The target is a heavy-metal-associated protein from Clostridium: MREVINVSNIRSQKDVASITKCLGKKEGIIACYVKKENGKVDVVYDNYFISLDEIRELIEDMGYALV

The starting antibody Fv, with VH and VL each numbered sequentially: VH: EVQLVESGGGLVQPGGSLRLSCAASGFTFSNYNMNWVRQAPGKGLEWVGEIWNKVFGSTTHYAESVKGRFTISRDDSKNSLYLQMNSLKTEDTAVYYCARVISDETGNSINWQGLDPWGQGTTVTVSS VL: DIVMTQTPLSLSVTPGQPASISCKSSQSVVDVNGNTYLNWVLQKPGQSPQRLIYEVSNRSSGVPDRFSGSGSGTDFTLKISRVEAEDVGVYYCMQDDDLYTFGQGTKLEIK

Structure prediction before any mutation:
């Protein structure tokens, strides 16, 4: 499964690093790419292990706002 | 004891190339992001670039003044950080420091806590 | 790029007297969780830089309690309550929120 998640408040490279680390630790996340310039979080995941709703919740729990 | 030691500085002509090394000891080098910072004679500190650890794909970022000319790399098996400098200019004359990024990683958050330690520096002189 | 502006650029102090250095960032260095990425770095004469204060107000190990940092948002201050001879050097503020940017430095001298 591949999805693009739009995040409204990615502001700095620190934010990129934090989201990348958080998602990269989770079982089922195969690849993650965070683009500061347009606020896109591009994820490839195995939905047997993790759902899109769970991925979105992880990002929100870090303090980021989804669009 | 945590230690960083730079080497490879010297005299080089404009347009030349030079490769700096930074040897790390006393900590698990592969767990840390690393920086290069320089200081021109009689001037302040200027950030050169960074390399993230392997977990983040060893991603690099550069100051605009060196982008396209300098390349940062690391070899975690040798506890070593490198700076490849190409197309050198007289403005690149400086003492070059490597520095370790300190971070606090509680739960899902990463908080940067500055640069500690710094190496002793290695001098690069770009002159005709 | 976040620009860091220090004032003053030079400071001459009689031993035992206080010193204060201001640092302003061109934009906020505060993350979504309220953490503030402002550091102070000291370079003593003939030495490498060393971390002095991180996250606005936390002293690095071995830094005396006469050094204190404060501020919020874009305005930050380093204070030395009683300057000693060993405090001479150049003080830099540094942000590490979005890449790394240093202030111009403040040279502290003894009168």

All structures and binding effects here are predictions rather than measurements, and they may be mistaken.

Step 1 combines VL p.Asp31Tyr, p.Val32Asn and p.Tyr37Trp in CDR-L1, and is predicted to bind more weakly than the starting design, the first incumbent. VL Asp31 and Tyr37 hold target Lys14 through a salt bridge and a hydrogen bond, while VL Val32 rests against target Gly63 and Tyr64. The variant has no reliable pose, but losing the acid and hydroxyl around that lysine plausibly contributes.

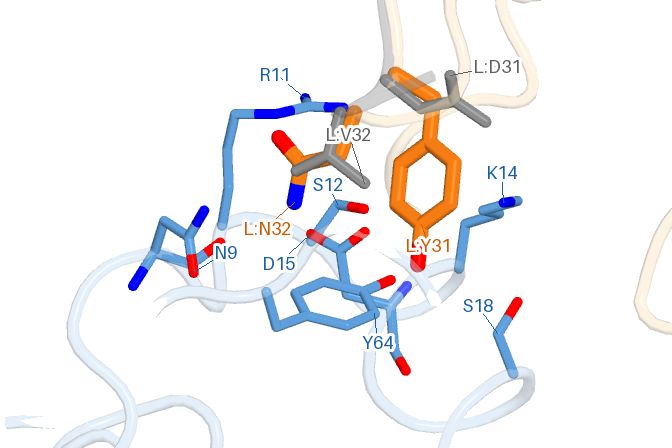
VL p.Asp31Tyr and p.Val32Asn are overlaid on the incumbent's pose near target Lys14 and Tyr64, with old side chains gray, new ones orange and target residues blue. Only one of the repeated predictions is pictured each time, with dashes for its possible hydrogen bonds; some don't hold up in repeat predictions, and the text doesn't count them.

Step 2 makes VH p.Trp52Gln, VH p.Asn108Ser and VL p.Tyr37Arg, and predicted affinity is much lower. In the incumbent, VH Trp52 covers target Val16 and Ala17, and VH Asn108 touches target Cys22. The new contacts are uncertain, though glutamine offers less nonpolar surface and arginine would put positive charge beside target Lys14.

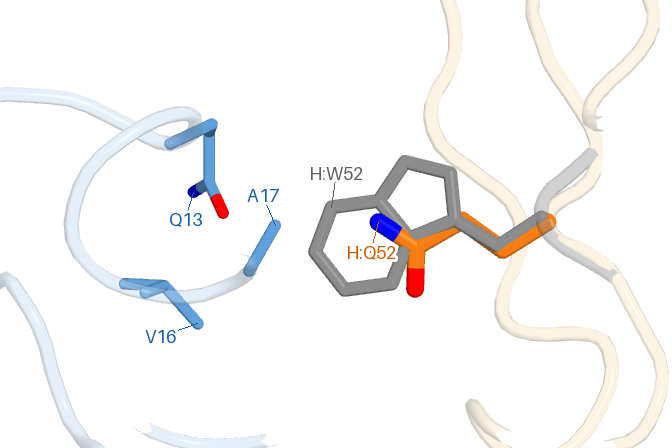
VH p.Trp52Gln is overlaid on the incumbent's pose beside target Gln13, Val16 and Ala17.

Step 3, with VL p.Val30Ala, p.Asn33Arg and p.Asp98Glu, is predicted to bind worse. VL Val30 hydrogen-bonds to target Arg11 through its backbone, VL Asn33 bonds to the backbone of target Met62, and VL Asp98 pairs with target Lys36. Longer side chains may overshoot the latter two partners, but the variant cannot be placed with confidence, and no substitution is tested alone.

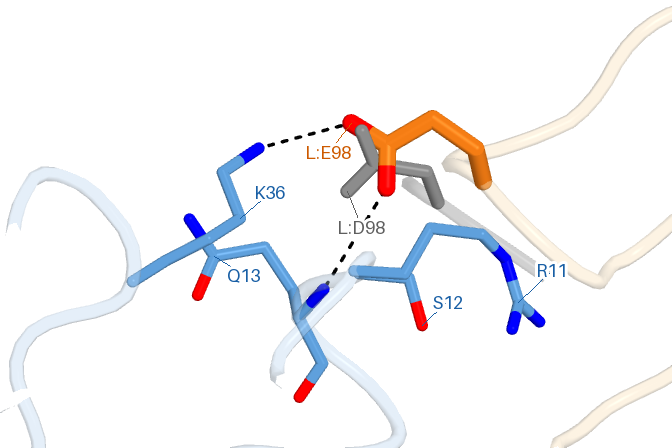
VL p.Asp98Glu is shown with target Ser12, Gln13 and Lys36.

Step 4 is VH p.Ile110Gln in CDR-H3, which is predicted to impair binding. The isoleucine lies against Ser18 and Lys21 on a target helix, and its backbone hydrogen-bonds to target Lys14. Where glutamine would sit is unresolved; a flexible polar chain probably fills this space less well than a branched hydrophobic one.

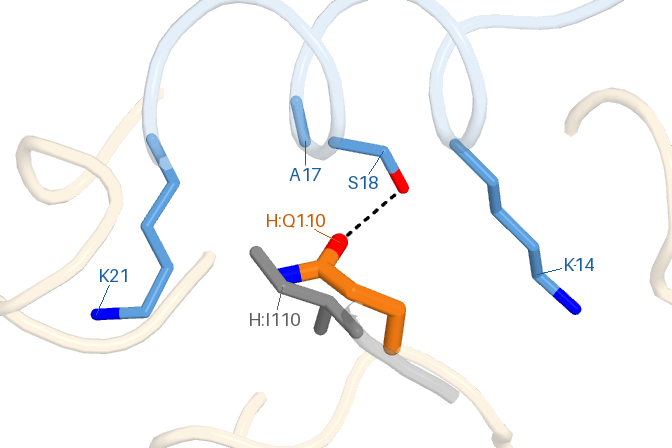
VH p.Ile110Gln appears beside target Lys14, Ser18 and Lys21.

In step 5, VH p.Glu105Asn, also in CDR-H3, lowers predicted affinity. The glutamate forms a salt bridge with target Lys21. Asparagine is shorter and neutral, so the lost charge pair is the likely cost, although there is no dependable model of the variant complex.

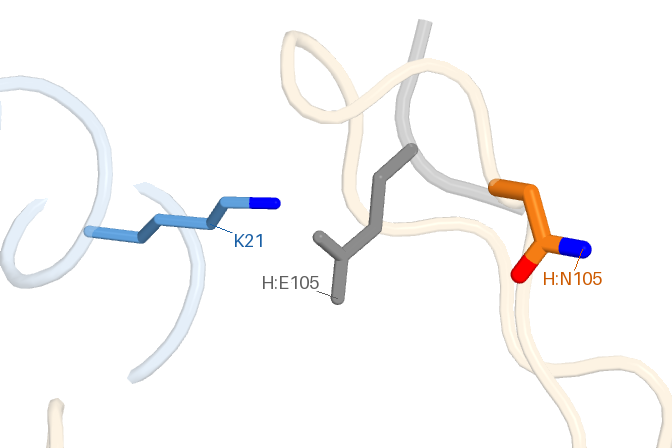
VH p.Glu105Asn is superimposed on the incumbent's pose next to target Lys21.

Step 6 brings together VL p.Ser28Gly, p.Val32Tyr and p.Tyr37Phe, and the variant is predicted to bind more weakly. VL Ser28 only grazes target Arg11. Phenylalanine lacks the hydroxyl that bonds to target Lys14, and tyrosine may be too large for the valine's place against target Gly63 and Tyr64. With the pose unsettled, both explanations remain open.

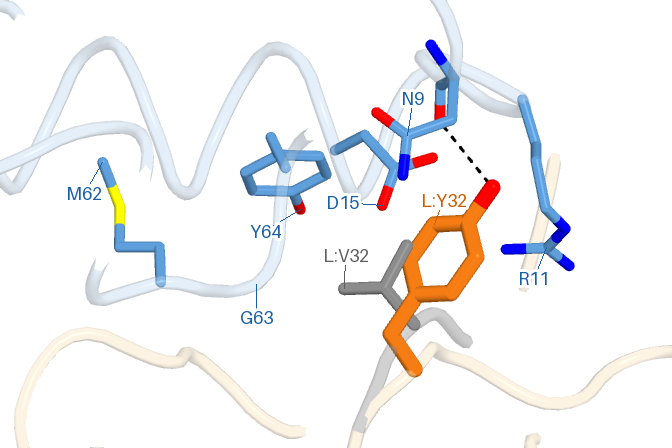
VL p.Val32Tyr is shown near target Met62, Gly63 and Tyr64.

Step 7 tries VH p.Asn108Gly with VL p.Tyr37Asn and p.Leu99Lys, a set predicted to impair binding. The original side chains lean on target Cys22, Lys14 and Gln13, respectively. Shrinking the first two and charging the third could loosen that fit, but no clear binding mode emerges to confirm it.

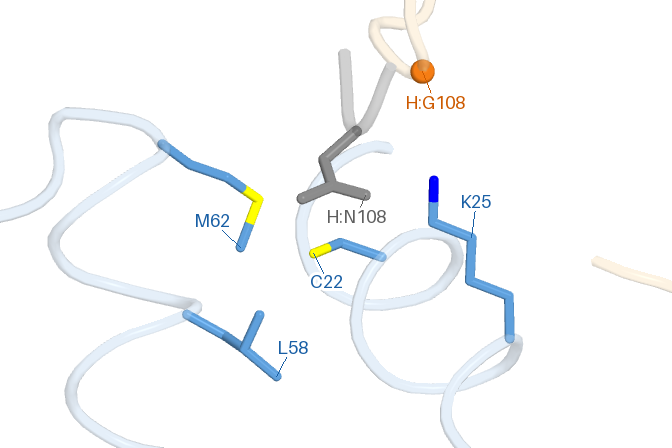
VH p.Asn108Gly is drawn with target Cys22, Lys25, Leu58 and Met62.

With VH p.Trp112Thr, VL p.Asp31Trp and VL p.Asp98Tyr, step 8 is predicted to bind far worse. It removes the CDR-H3 ring that covers target Lys14 and Ala17, along with the acids paired with target Lys14 and Lys36. The replacements' contacts are unknown, and the large drop may reflect losing both packing and charge complementarity.

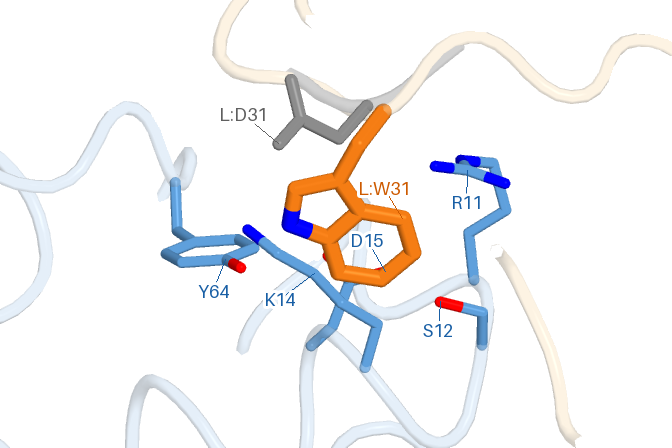
VL p.Asp31Trp is overlaid on the incumbent's pose near target Lys14 and Asp15.

Step 9 tests VL p.Asp98Trp alone, and predicted affinity is lower. This CDR-L3 aspartate touches target Ser12, hydrogen-bonds to the backbone of target Gln13 and forms a salt bridge with target Lys36. Tryptophan's placement is uncertain, but its ring cannot reproduce those polar interactions, which suggests that a small acid suits the site.

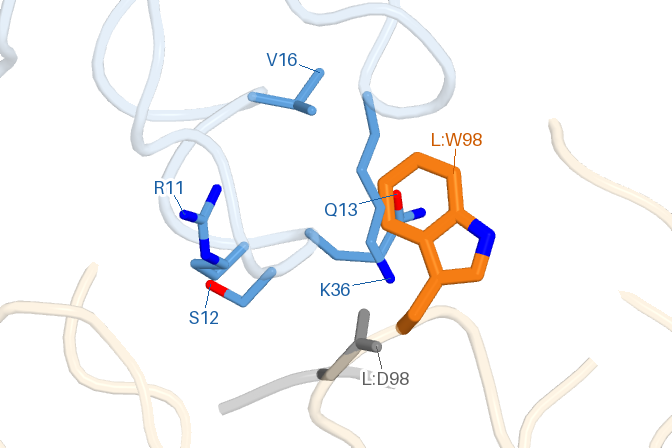
VL p.Asp98Trp appears among target Ser12, Gln13 and Lys36.

Step 10 combines VH p.Phe56Gly, VH p.Gln113Thr and VL p.Tyr37Trp, and is predicted to bind much more weakly. VH Phe56 in CDR-H2 lies across target Ala17, Thr20 and Lys21, whereas VH Gln113 has no lasting contact. No trustworthy pose results. Stripping the ring from the helix is probably costly, though the change beside target Lys14 may share the blame.

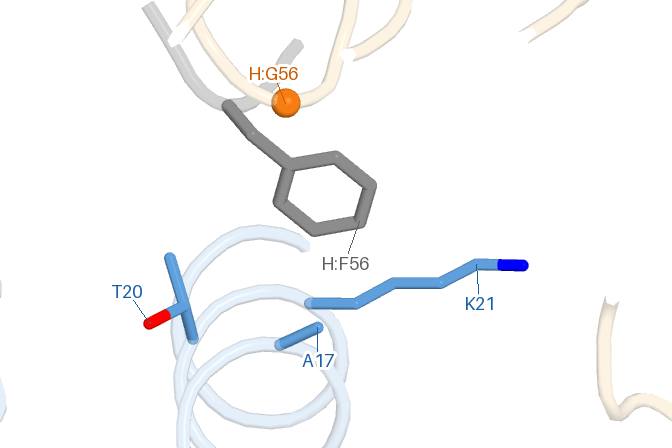
VH p.Phe56Gly is superimposed on the incumbent's pose at target Ala17, Thr20 and Lys21.

Step 11, VL p.Val32Leu, is predicted to bind worse. Valine fits against the target loop at Gly63 and Tyr64. Leucine is also hydrophobic but longer and differently branched, so shape may be the problem, although the model is too uncertain to show a clash.

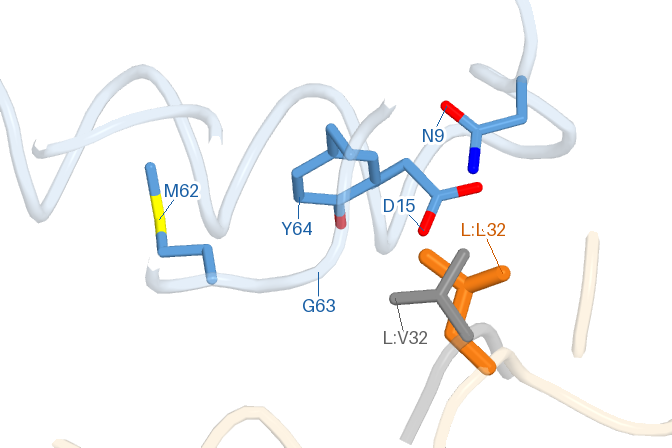
VL p.Val32Leu is shown beside target Asn9, Gly63 and Tyr64.

In step 12, VL p.Asp97Glu in CDR-L3 is predicted to impair binding. The aspartate pairs with target Arg11 and hydrogen-bonds to target Ser12, while its backbone bonds to target Ser12 and Lys14. Glutamate's contacts cannot be assigned. Since it keeps the charge, it may instead misplace the carboxylate within this network.

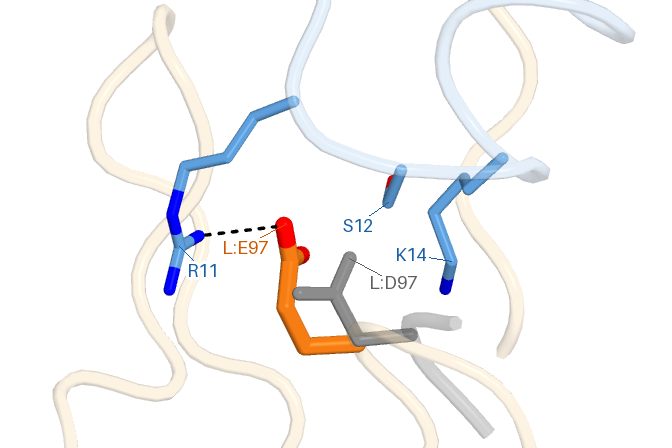
VL p.Asp97Glu is drawn with target Arg11, Ser12 and Lys14.

Step 13 makes VH p.Trp112Tyr, VL p.Asn33Asp and VL p.Tyr37Phe, and predicted affinity is far lower. Each looks conservative, yet tyrosine offers target Lys14 and Ala17 a smaller ring, aspartate cannot donate a hydrogen bond to the backbone of target Met62, and phenylalanine has no hydroxyl for Lys14. These losses may add up, though the complex is not modelled convincingly.

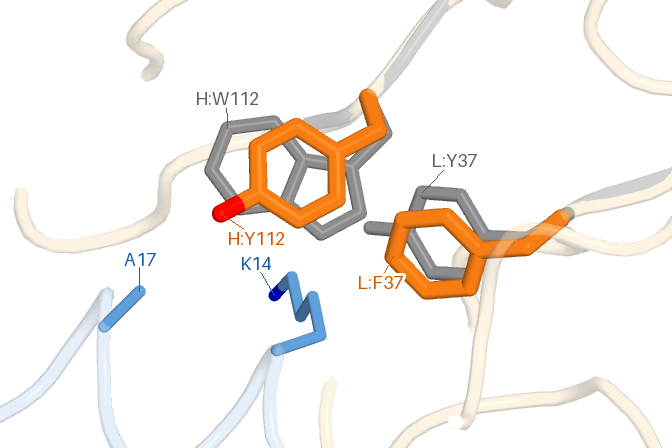
VH p.Trp112Tyr and VL p.Tyr37Phe are overlaid on the incumbent's pose around target Lys14 and Ala17.

Step 14 introduces only VL p.Tyr37Lys and is predicted to bind much worse. The tyrosine both cushions target Lys14 and hydrogen-bonds to it. No firm pose is available, but a lysine would give up the ring and could repel Lys14. Here a large loss can be assigned to this position alone.

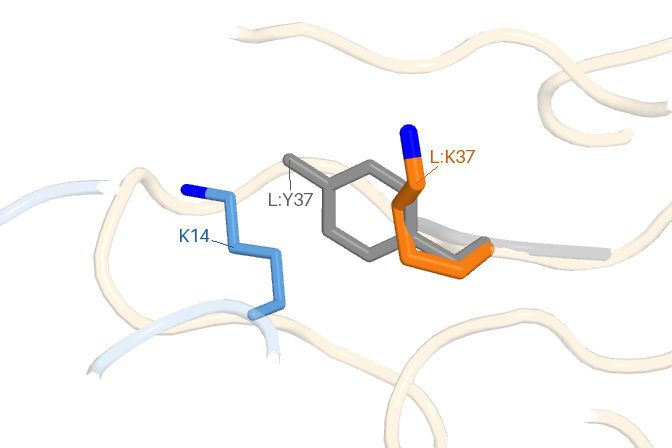
VL p.Tyr37Lys is superimposed on the incumbent's pose beside target Lys14.

Step 15, VL p.Asp97Tyr, is predicted to bind more tightly. The aspartate's salt bridge with target Arg11 and side-chain bond to target Ser12 disappear, but the backbone bonds to Ser12 and Lys14 survive. Tyrosine adds packing against those two residues and a hydrogen bond to target Asp15. Given the glutamate result, ring surface and a well-placed hydroxyl seem worth more here than negative charge. This variant becomes the incumbent.

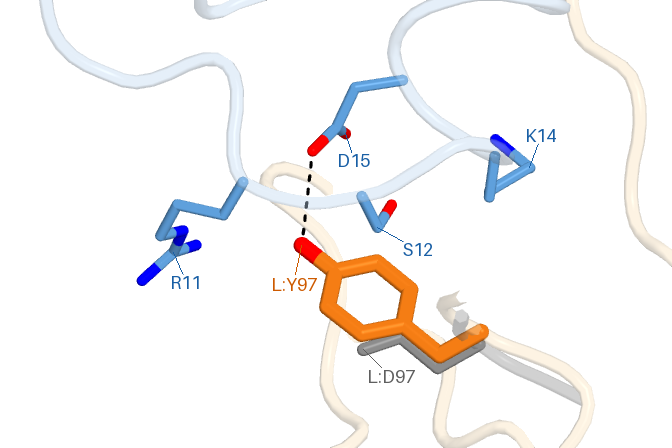
VL p.Asp97Tyr is shown with target Arg11, Ser12, Lys14 and Asp15.

Step 16 applies VL p.Val32Leu to the new incumbent, and predicted affinity is much lower. Valine still sits against target Gly63 and Tyr64, and the leucine variant again has no well-defined pose. A loss in both backgrounds strengthens the inference that this site prefers a compact side chain.

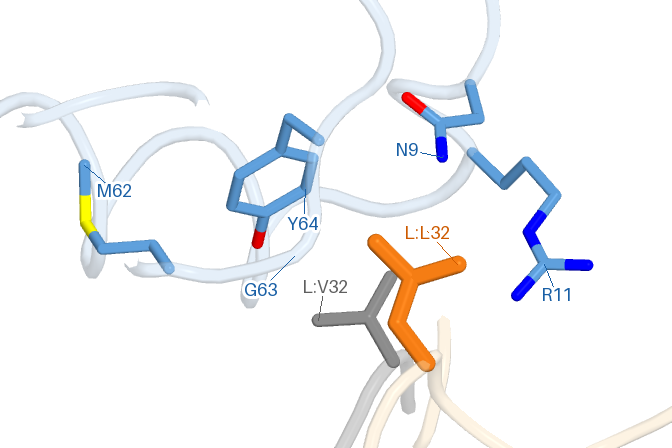
VL p.Val32Leu appears near target Arg11, Gly63 and Tyr64.

Step 17 combines VH p.Asn33Asp, p.Lys54Glu and p.Ser103Tyr, one in each VH CDR, and is predicted to bind far better. None of the old residues contacts the target consistently. Of the new ones only VH Asp33 does, forming a salt bridge with target Lys21. Elsewhere, VH Trp52 gains contact with target Thr20, VH Phe56 reaches target Gly24, and VH Asn108 hydrogen-bonds to target Lys26.

The salt bridge is an appealing explanation, but VH Glu54 may also help by making the binder more negative opposite a lysine-rich helix, and VH Tyr103 may shape its loop. Their shares cannot be separated, and all three pass into the new incumbent.

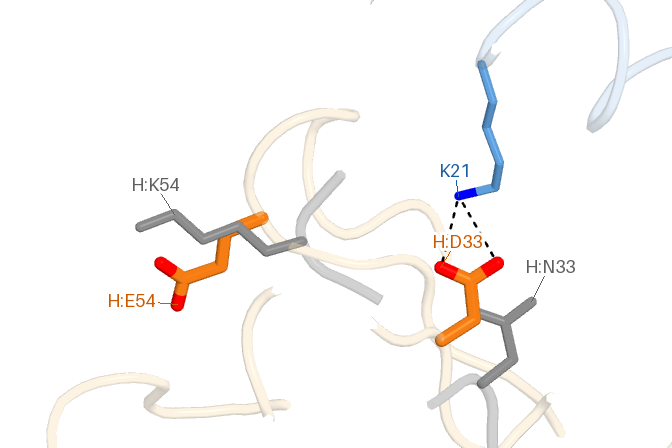
VH p.Asn33Asp and p.Lys54Glu are shown with target Lys21.

Step 18, VH p.Trp112Phe, is predicted to bind more weakly. In this incumbent, the tryptophan contacts target Lys14, Ala17 and Lys21 and hydrogen-bonds to target Ser18. Phenylalanine keeps the lysine contacts but loses the others, as fits a smaller ring without the indole NH. VL Tyr97 gains packing against target Lys14, apparently too little to compensate, and the incumbent stays.

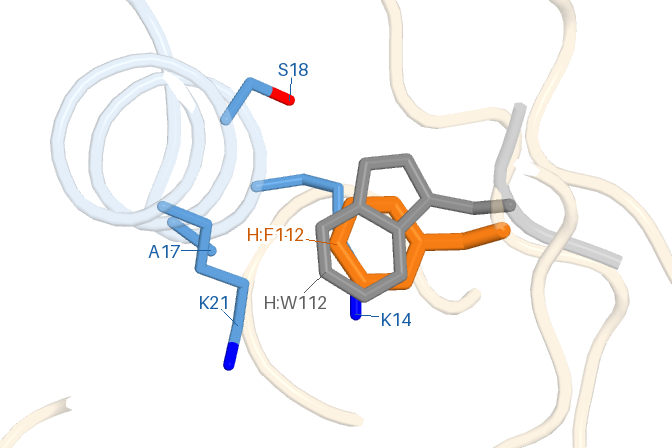
VH p.Trp112Phe is drawn among target Lys14, Ala17, Ser18 and Lys21.

The best design carries VL p.Asp97Tyr with VH p.Asn33Asp, p.Lys54Glu and p.Ser103Tyr. It is predicted to bind far more tightly than the starting design, and its interface is modelled with moderate confidence.

Its sequence is: VH: EVQLVESGGGLVQPGGSLRLSCAASGFTFSNYDMNWVRQAPGKGLEWVGEIWNEVFGSTTHYAESVKGRFTISRDDSKNSLYLQMNSLKTEDTAVYYCARVIYDETGNSINWQGLDPWGQGTTVTVSS VL: DIVMTQTPLSLSVTPGQPASISCKSSQSVVDVNGNTYLNWVLQKPGQSPQRLIYEVSNRSSGVPDRFSGSGSGTDFTLKISRVEAEDVGVYYCMQDYDLYTFGQGTKLEIK

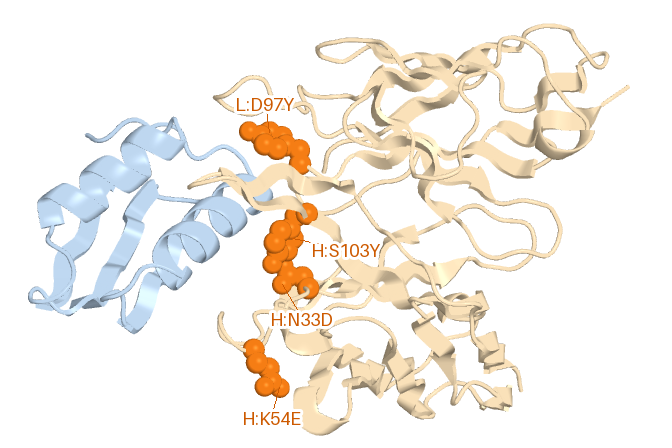
The whole final complex shows the target in pale blue and the binder in pale orange, with the substituted side chains as orange spheres.

The predictions favor a binder that covers the target helix from Gln13 to Lys25 with large nonpolar side chains and meets its lysines with acids. VH Trp52, Phe56, Ile110 and Trp112 supply the cover, with single substitutions supporting isoleucine at 110 and the full indole at 112. In the final model, VH Asp33 pairs with target Lys21, and VH Glu105 now pairs with target Lys25.

On VL, they favor Tyr37 against target Lys14, compact Val32 against target Gly63 and Tyr64, and Asp98 beside target Lys36. At VL 97 they prefer tyrosine, which keeps the backbone hydrogen bonds and reaches target Asp15. VL Asp31 is less clear: it begins paired with target Lys14 but ends near the like charge of target Asp15, and it is never changed alone.

The changes to avoid, on these predictions, are positive charge at VL 37, extra bulk at VL 32 or 98, loss of the acid at VH 105, and smaller or more polar side chains over the helix. Chemical similarity is no guarantee, since valine to leucine, aspartate to glutamate and tryptophan to phenylalanine each lower predicted affinity on their own.